Client: Which surface of the target does this nanobody cover? The target is a flavodoxin-like domain-containing protein from Brachyspira.

Target sequence: MVNKKFYPTDYRQCVNQAREEQRTDFLPELNVNVNNLSQYDTIIVAFPNWWGTYPQAVKKFLIDNRDISSKKIALLCTHAGSRLGRSVNDLKALYPNANILEGLAISGSSVRNSENDIRNWLKKIGLL

Starting nanobody: EVQLVESGGGLVQAGGSLRLSCVASGIITDEDNLAWYRQPPGNERDWVATIYEDTTHYADSVKGRFTVSRDNAKNTLYLQMNSLEPEDTATYYCWDYDRRIWGQGTLVTVSS

Predicted starting complex, target first:
Amino acid sequence: MVNKKFYPTDYRQCVNQAREEQRTDFLPELNVNVNNLSQYDTIIVAFPNWWGTYPQAVKKFLIDNRDISSKKIALLCTHAGSRLGRSVNDLKALYPNANILEGLAISGSSVRNSENDIRNWLKKIGLL
Amino acid sequence: EVQLVESGGGLVQAGGSLRLSCVASGIITDEDNLAWYRQPPGNERDWVATIYEDTTHYADSVKGRFTVSRDNAKNTLYLQMNSLEPEDTATYYCWDYDRRIWGQGTLVTVSS
Repeated sequence: MVNKKFYPTDYRQCVNQAREEQRTDFLPELNVNVNNLSQYDTIIVAFPNWWGTYPQAVKKFLIDNRDISSKKIALLCTHAGSRLGRSVNDLKALYPNANILEGLAISGSSVRNSENDIRNWLKKIGLL
Repeated sequence: EVQLVESGGGLVQAGGSLRLSCVASGIITDEDNLAWYRQPPGNERDWVATIYEDTTHYADSVKGRFTVSRDNAKNTLYLQMNSLEPEDTATYYCWDYDRRIWGQGTLVTVSS
């Protein structure tokens, strides 16, 4: 049985844990198993951009699911000013031949009012 | 409260170089996650480069031409910009991820 690192439920603790994981390049064990990715042509990877890129838990997901590199990938993040940051660049470094679609960055303060932006973005990348 | 002040912007011909500075009013260390962003006219701010501890990262559009560095003794972040192109025209901002503060920006105009 693989040991699993529990993510704290307190938002501030999650943000602080993500910073330390990034600083130490630590890849946490994931609590979930995503099955049957073969049935999808496009994967949207959604994450908070707290420290300039996707959290290390998202990196672990990407590494554990290498088949995702053969699919179309789109990044969707929430942020407090950093937009996507270096996340697209990090994904290209991880999977140099991946087909990375235009991403979307949503300000955390605007999430409730982002439906039209998300819909327009999905149309742009061919999912609507 | 810490403030960030950019300087070094100006008008430069394509192929030229500029060095931008971002001076912090407080102490910065290797543990601070610092970045340069730029906002081209009429566009959103885009990430340019990040420095955190000994590690640097660059957007593809600037890799090989721009270098980010830091001098902690002077509380200053630098962006050396070489082989400038007209599409590098933008207001350049420094960003501190830890303190979530922006500088006021410095305008770089690259003429063809």

Consultant: It covers two helical patches, R19 to R23 and R86 to K92, and loops carrying W51, G52 and A80 to G85. Numbering is sequential along each chain, with no antibody scheme. Every structure and binding outcome here is a model's computed judgment, not a measurement. Each variant is compared with the baseline, the best design so far.

Client: The binder's H57, in CDR2, packs against target R86. Does H57->W improve affinity?

Consultant: No, predicted affinity is steady, so the baseline stays. The larger ring also rests on R86, apparently doing the same job. Elsewhere, binder R100 gains a hydrogen bond to the target and binder R45 loses one.

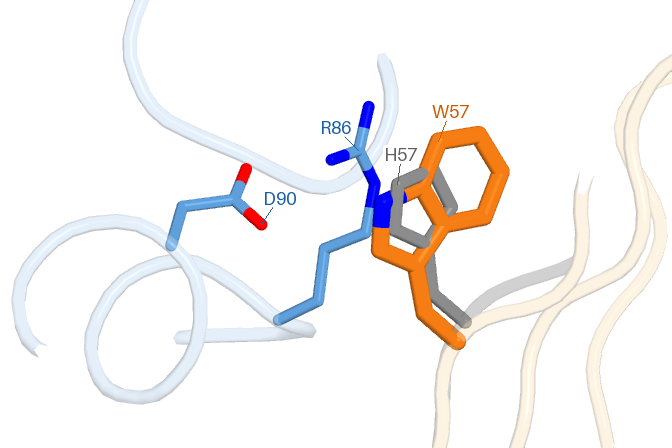
H57->W beside target R86 and D90, with the old side chain gray, the new one orange and target residues blue. Here and below, any dashes link polar atoms that lie close in one sampled model; a bond that most other predictions lack is treated as absent in the text.

Client: Label N33->Q, E53->D and R100->L together as gain, loss or neutral. In CDR1, N33 hydrogen-bonds to target Q22 and the W51 backbone. E53 in CDR2 grazes target R23, and R100 in CDR3 grazes A80.

Consultant: A predicted gain, and the new baseline. Q33 keeps both bonds, D53 has no stable contact, and L100 packs against A80, though binder R45 and D60 lose polar contacts. Leucine plausibly suits that small nonpolar residue, but no mutation is isolated.

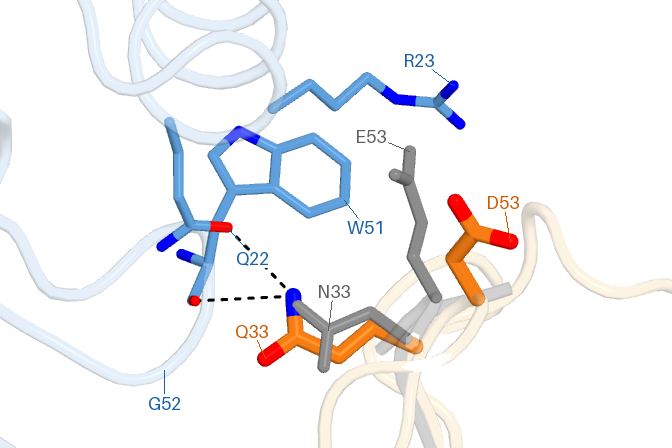
N33->Q and E53->D with target Q22, R23, W51 and G52.

Client: What is your verdict on W95->E with Y97->R? In CDR3, W95 lies against target G81 and S82, and Y97 against W51, G52 and S82.

Consultant: Very unfavourable; predicted binding falls sharply, with no reliable pose. Two charges probably cannot replace rings covering uncharged loops. The baseline stays.

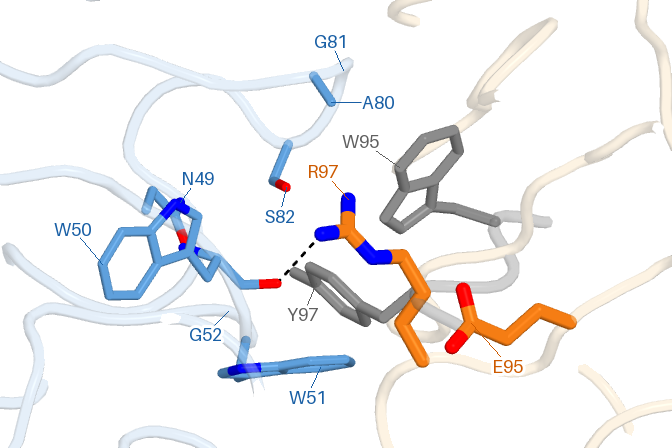
W95->E and Y97->R with target N49 to G52 and A80 to S82.

Client: A59, in CDR2, only brushes target N89. Does A59->T improve affinity?

Consultant: No, computed affinity holds level, and it is not kept. Threonine also just brushes N89, suggesting a peripheral position.

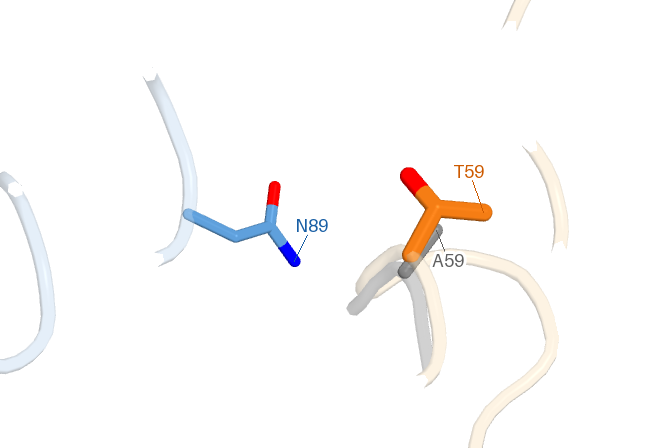
A59->T beside target N89.

Client: How would you label Q33->R with Y97->P? Q33 bonds to target Q22 and W51, while Y97 covers W51, G52 and S82.

Consultant: A large predicted loss, so both are dropped. The model cannot place the binder confidently. Arginine may be repelled by target R19 and R23, or proline may distort CDR3.

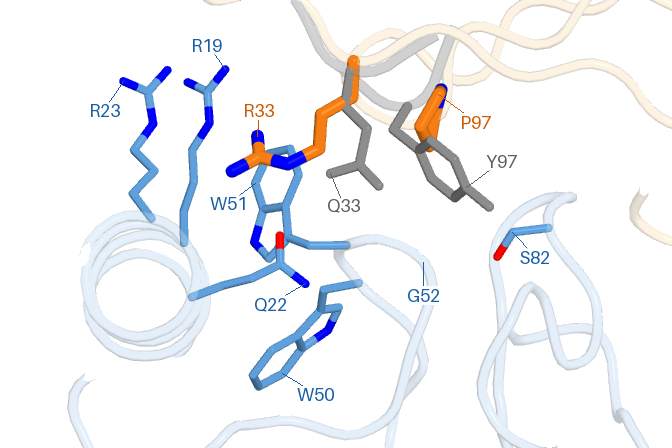
Q33->R and Y97->P laid onto the baseline pose, near target R19, Q22, R23 and W51.

Client: And the verdict on L100->I, where leucine packs against target A80?

Consultant: Neutral; modelled binding is flat, and leucine stays. Isoleucine makes the same contact, so branching seems unimportant.

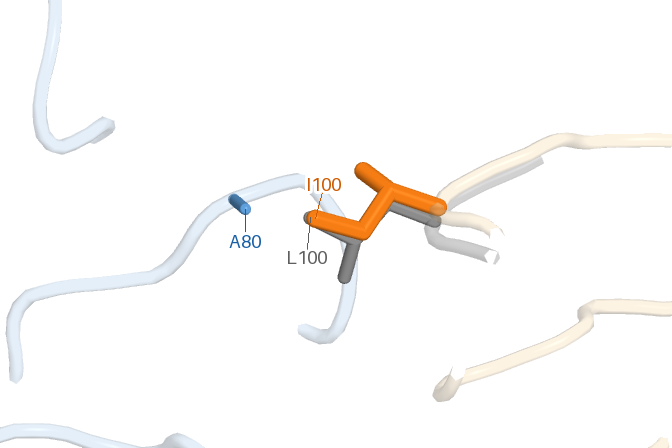
L100->I beside target A80.

Client: Do Q33->V and Y52->L improve affinity? Q33 has its bonds to target Q22 and W51, and Y52 in CDR2 skims Q22.

Consultant: No, predicted affinity drops steeply, and neither is kept. No dependable pose emerges. Valine cannot make glutamine's side-chain hydrogen bonds, but losing the tyrosine could also be responsible.

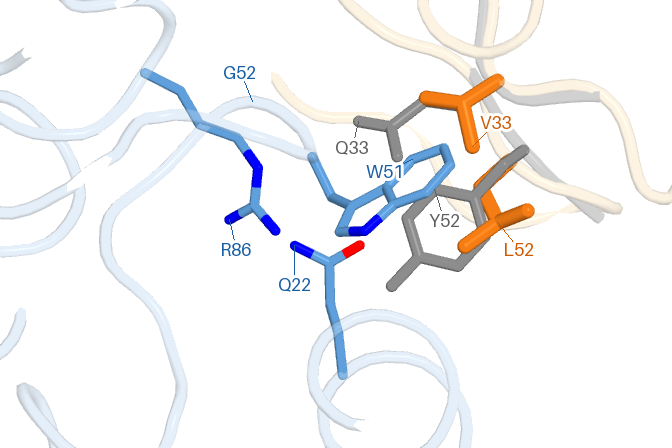
Q33->V and Y52->L laid onto the baseline pose, with target Q22, W51, G52 and R86.

Client: Y58, in CDR2, hydrogen-bonds through its backbone to target N89. Is Y58->S a gain, a loss or neutral?

Consultant: Neutral in the prediction, leaving the baseline unchanged. Serine makes only slight contact with N89, while binder R45 regains its backbone bond to target R83. The ring appears dispensable.

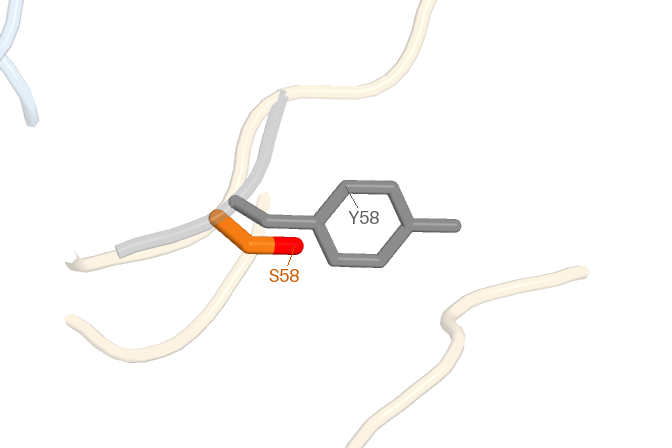
Y58->S, with no target residue close enough to draw.

Client: What is your verdict on Y97->M alone? The tyrosine rests on target W51, G52 and S82.

Consultant: Favourable; predicted binding goes up, making this the baseline. Methionine keeps W51 and G52 but leaves S82, which now hydrogen-bonds to binder W95. Binder Q33 loses its bond to the W51 backbone. A slimmer, flexible side chain may let W95 settle better.

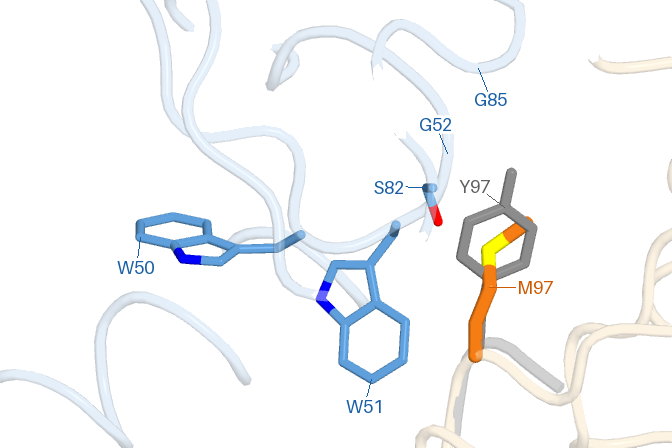
Y97->M with target W50, W51, G52, S82 and G85.

Client: Y52 now packs against target R23, and D98 in CDR3 forms a salt bridge with R19 and touches W51. Does Y52->F with D98->N improve affinity?

Consultant: No, computed affinity drops a long way, and the pose becomes uncertain. Losing the charge opposite R19 is a likely cause, though the missing hydroxyl may matter too. Both are dropped.

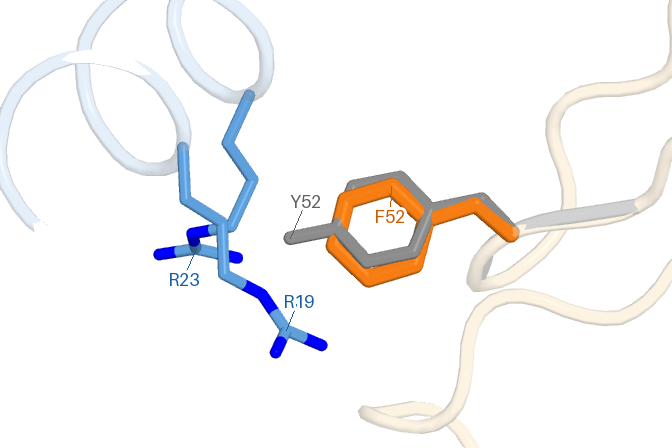
Y52->F laid onto the baseline pose, with target R19 and R23.

Client: Label E31->W. This CDR1 glutamate bonds to target R19 through its backbone.

Consultant: A large predicted loss, with no trustworthy pose, so the baseline stays. Tryptophan could in principle make that backbone bond, so its bulk may be the problem.

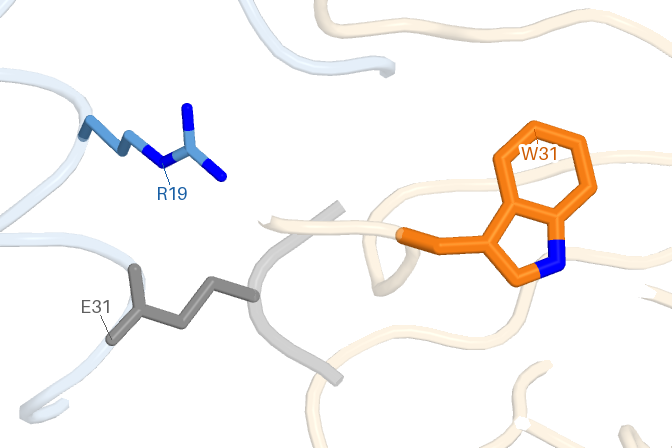
E31->W laid onto the baseline pose, beside target R19.

Client: What about Y58->F, at the backbone bond to target N89?

Consultant: Neutral; predicted binding is flat, and tyrosine stays. The bond survives, as expected for one that needs no side-chain hydroxyl.

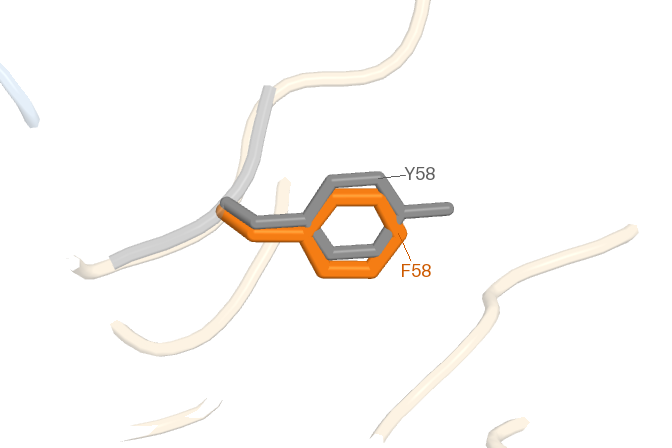
Y58->F, with no target residue near enough to show.

Client: Do E31->S and D98->E improve affinity? E31 has its backbone bond to target R19, and D98 pairs with R19 and touches W51.

Consultant: Yes, modelled affinity improves, and both join the baseline. The S31 backbone bonds to R19 and R23, while E98 forms salt bridges with both and still touches W51. Glutamate's reach and serine's small size could each contribute.

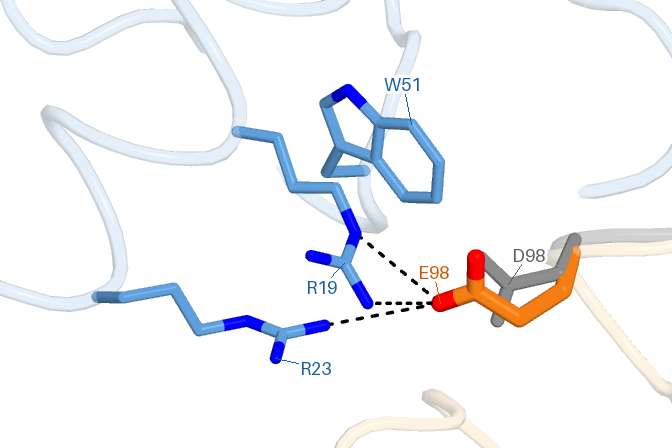
D98->E with target R19, R23 and W51.

Client: Label Y52->R with H57->W. Y52 leans on target R23, and H57 on R86.

Consultant: Predicted neutral, so the baseline stands. Both packing contacts persist, and R52 bonds to target Q22 but sits near the like-charged R86. Binder D53 and E98 lose salt bridges to R23, while R45 and D60 regain polar contacts. These changes may cancel.

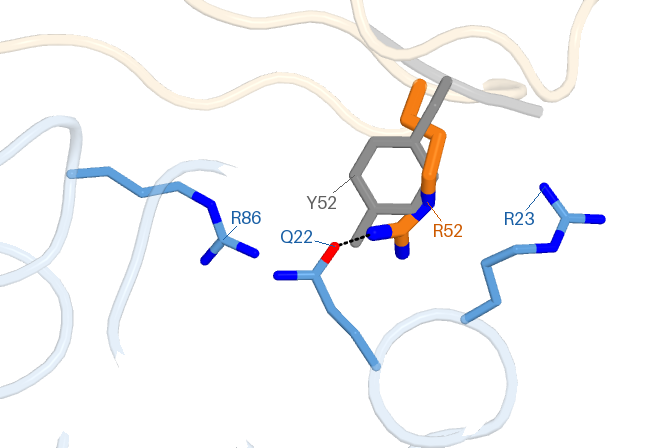
Y52->R with target Q22, R23 and R86.

Client: What is your verdict on T55->K with A59->S? In CDR2, T55 has no lasting target contact and A59 brushes N89.

Consultant: Favourable; computed binding rises, giving a new baseline. K55 reaches the backbone of target R23, while S59 still only brushes N89. Binder Y52 adds contacts with Q22 and R86, and the S31 side chain bonds to R19, though S31 and E98 lose bonds to R23. Lysine's reach is a plausible explanation, but it is not tested alone.

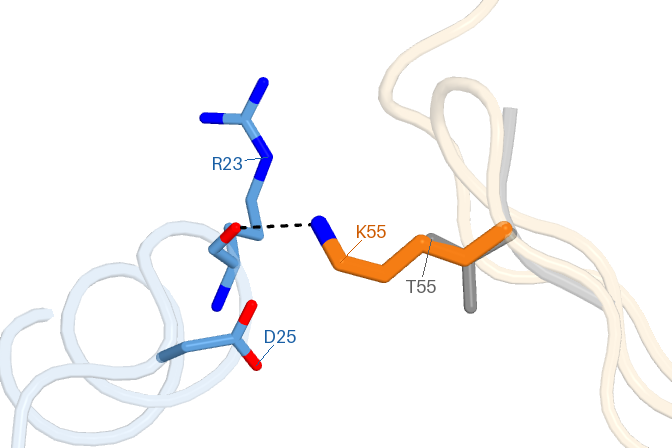
T55->K with target R23 and D25.

Client: Do D32->N, Y52->K and L100->F improve affinity? D32 in CDR1 grazes target R19, Y52 packs on Q22 and R23 and bonds to R86, and L100 sits against A80.

Consultant: No, predicted affinity falls heavily, without a credible pose, and none is kept. Removing an acid and adding a base may suit this arginine-rich surface poorly. Yet arginine at 52 is tolerated in another variant, and phenylalanine might crowd A80, so the cause is unresolved.

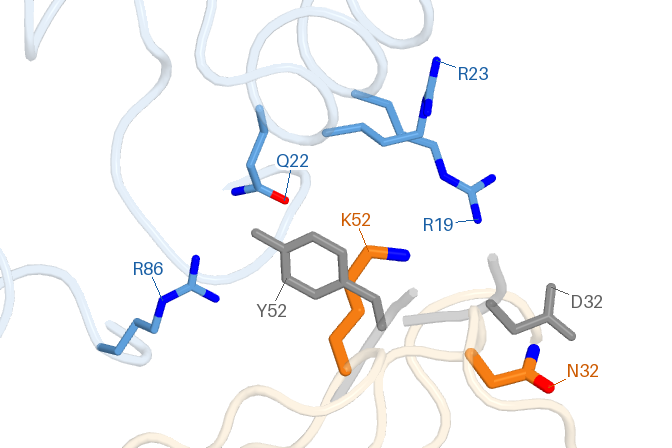
Y52->K and D32->N with target R19, Q22, R23 and R86.

Client: Label Y52->H with H57->Y. Y52 contacts target Q22, R23 and R86, and H57 both packs against and hydrogen-bonds to R86.

Consultant: A predicted loss, so the baseline holds. H52 hardly reaches Q22 or R86, and Y57 keeps only the packing. Binder S31 and K55 also lose hydrogen bonds, and new contacts by Q33 and D60 apparently fail to compensate.

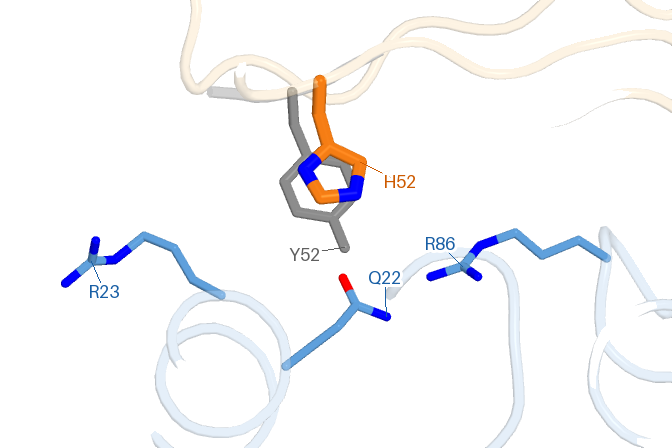
Y52->H with target Q22, R23 and R86.

Client: And your verdict on D32->E with M97->Y? D32 grazes target R19, and M97 covers W51 and G52.

Consultant: Unfavourable; predicted binding goes down, and both are dropped. E32 still just grazes R19. Tyrosine regains S82, but binder W95 loses its bond to S82 and its packing on A80. That fits the earlier advantage of methionine alone.

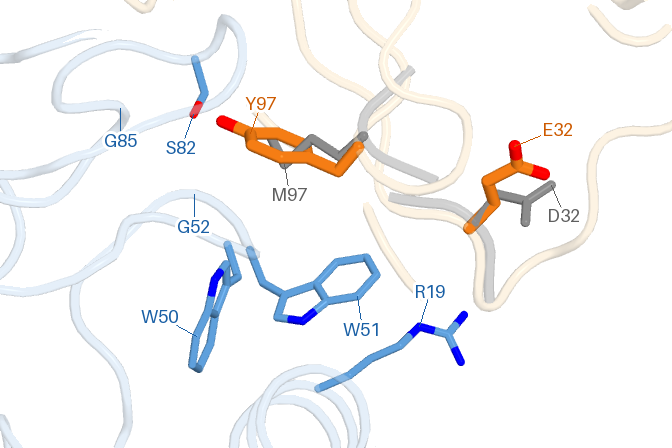
M97->Y and D32->E with target R19, W50, W51, G52, S82 and G85.

Client: Which design is best overall?

Consultant: The one carrying E31->S, N33->Q, E53->D, T55->K, A59->S, Y97->M, D98->E and R100->L. It is predicted to bind far better than the start, with a confidently modelled interface.

Final sequence: EVQLVESGGGLVQAGGSLRLSCVASGIITDSDQLAWYRQPPGNERDWVATIYDDKTHYSDSVKGRFTVSRDNAKNTLYLQMNSLEPEDTATYYCWDMERLIWGQGTLVTVSS

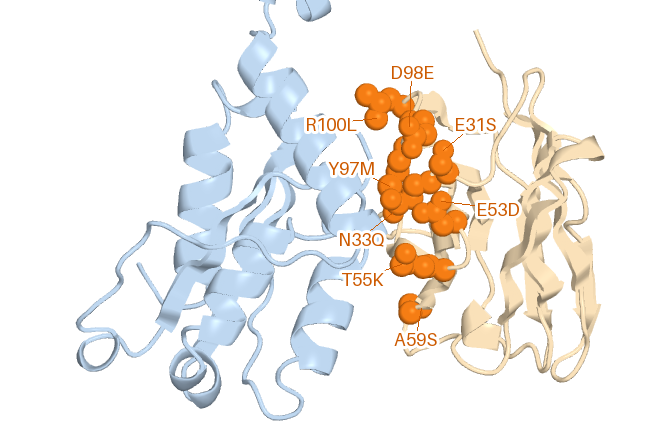
The final complex, with the target pale blue, the binder pale orange and side chains that differ from the start as orange spheres.

Client: So what does this target want from a binder?

Consultant: The predictions favor acids facing its arginines: binder E98 at R19, D53 at R23 and E44 at R83. Polar partners complete that side, with S31 at R19, Q33 at Q22 and K55 at the R23 backbone. Binder Y52 spans Q22, R23 and R86, helped at R86 by H57.

Over the uncharged loops, they favor nonpolar cover: binder W95 on A80 to S82, methionine over tyrosine at 97 against W51 and G52, and leucine or isoleucine at 100 against A80. Framework Y37, W47 and W102 also contact the target but are never varied. Binder positions 58 and 59 look tolerant.

Avoid tryptophan at binder position 31. With less certainty, since these mutations come in combinations, avoid charges at 95 and 97, proline at 97, arginine or valine at 33, losing the acid at 98, and most replacements of Y52.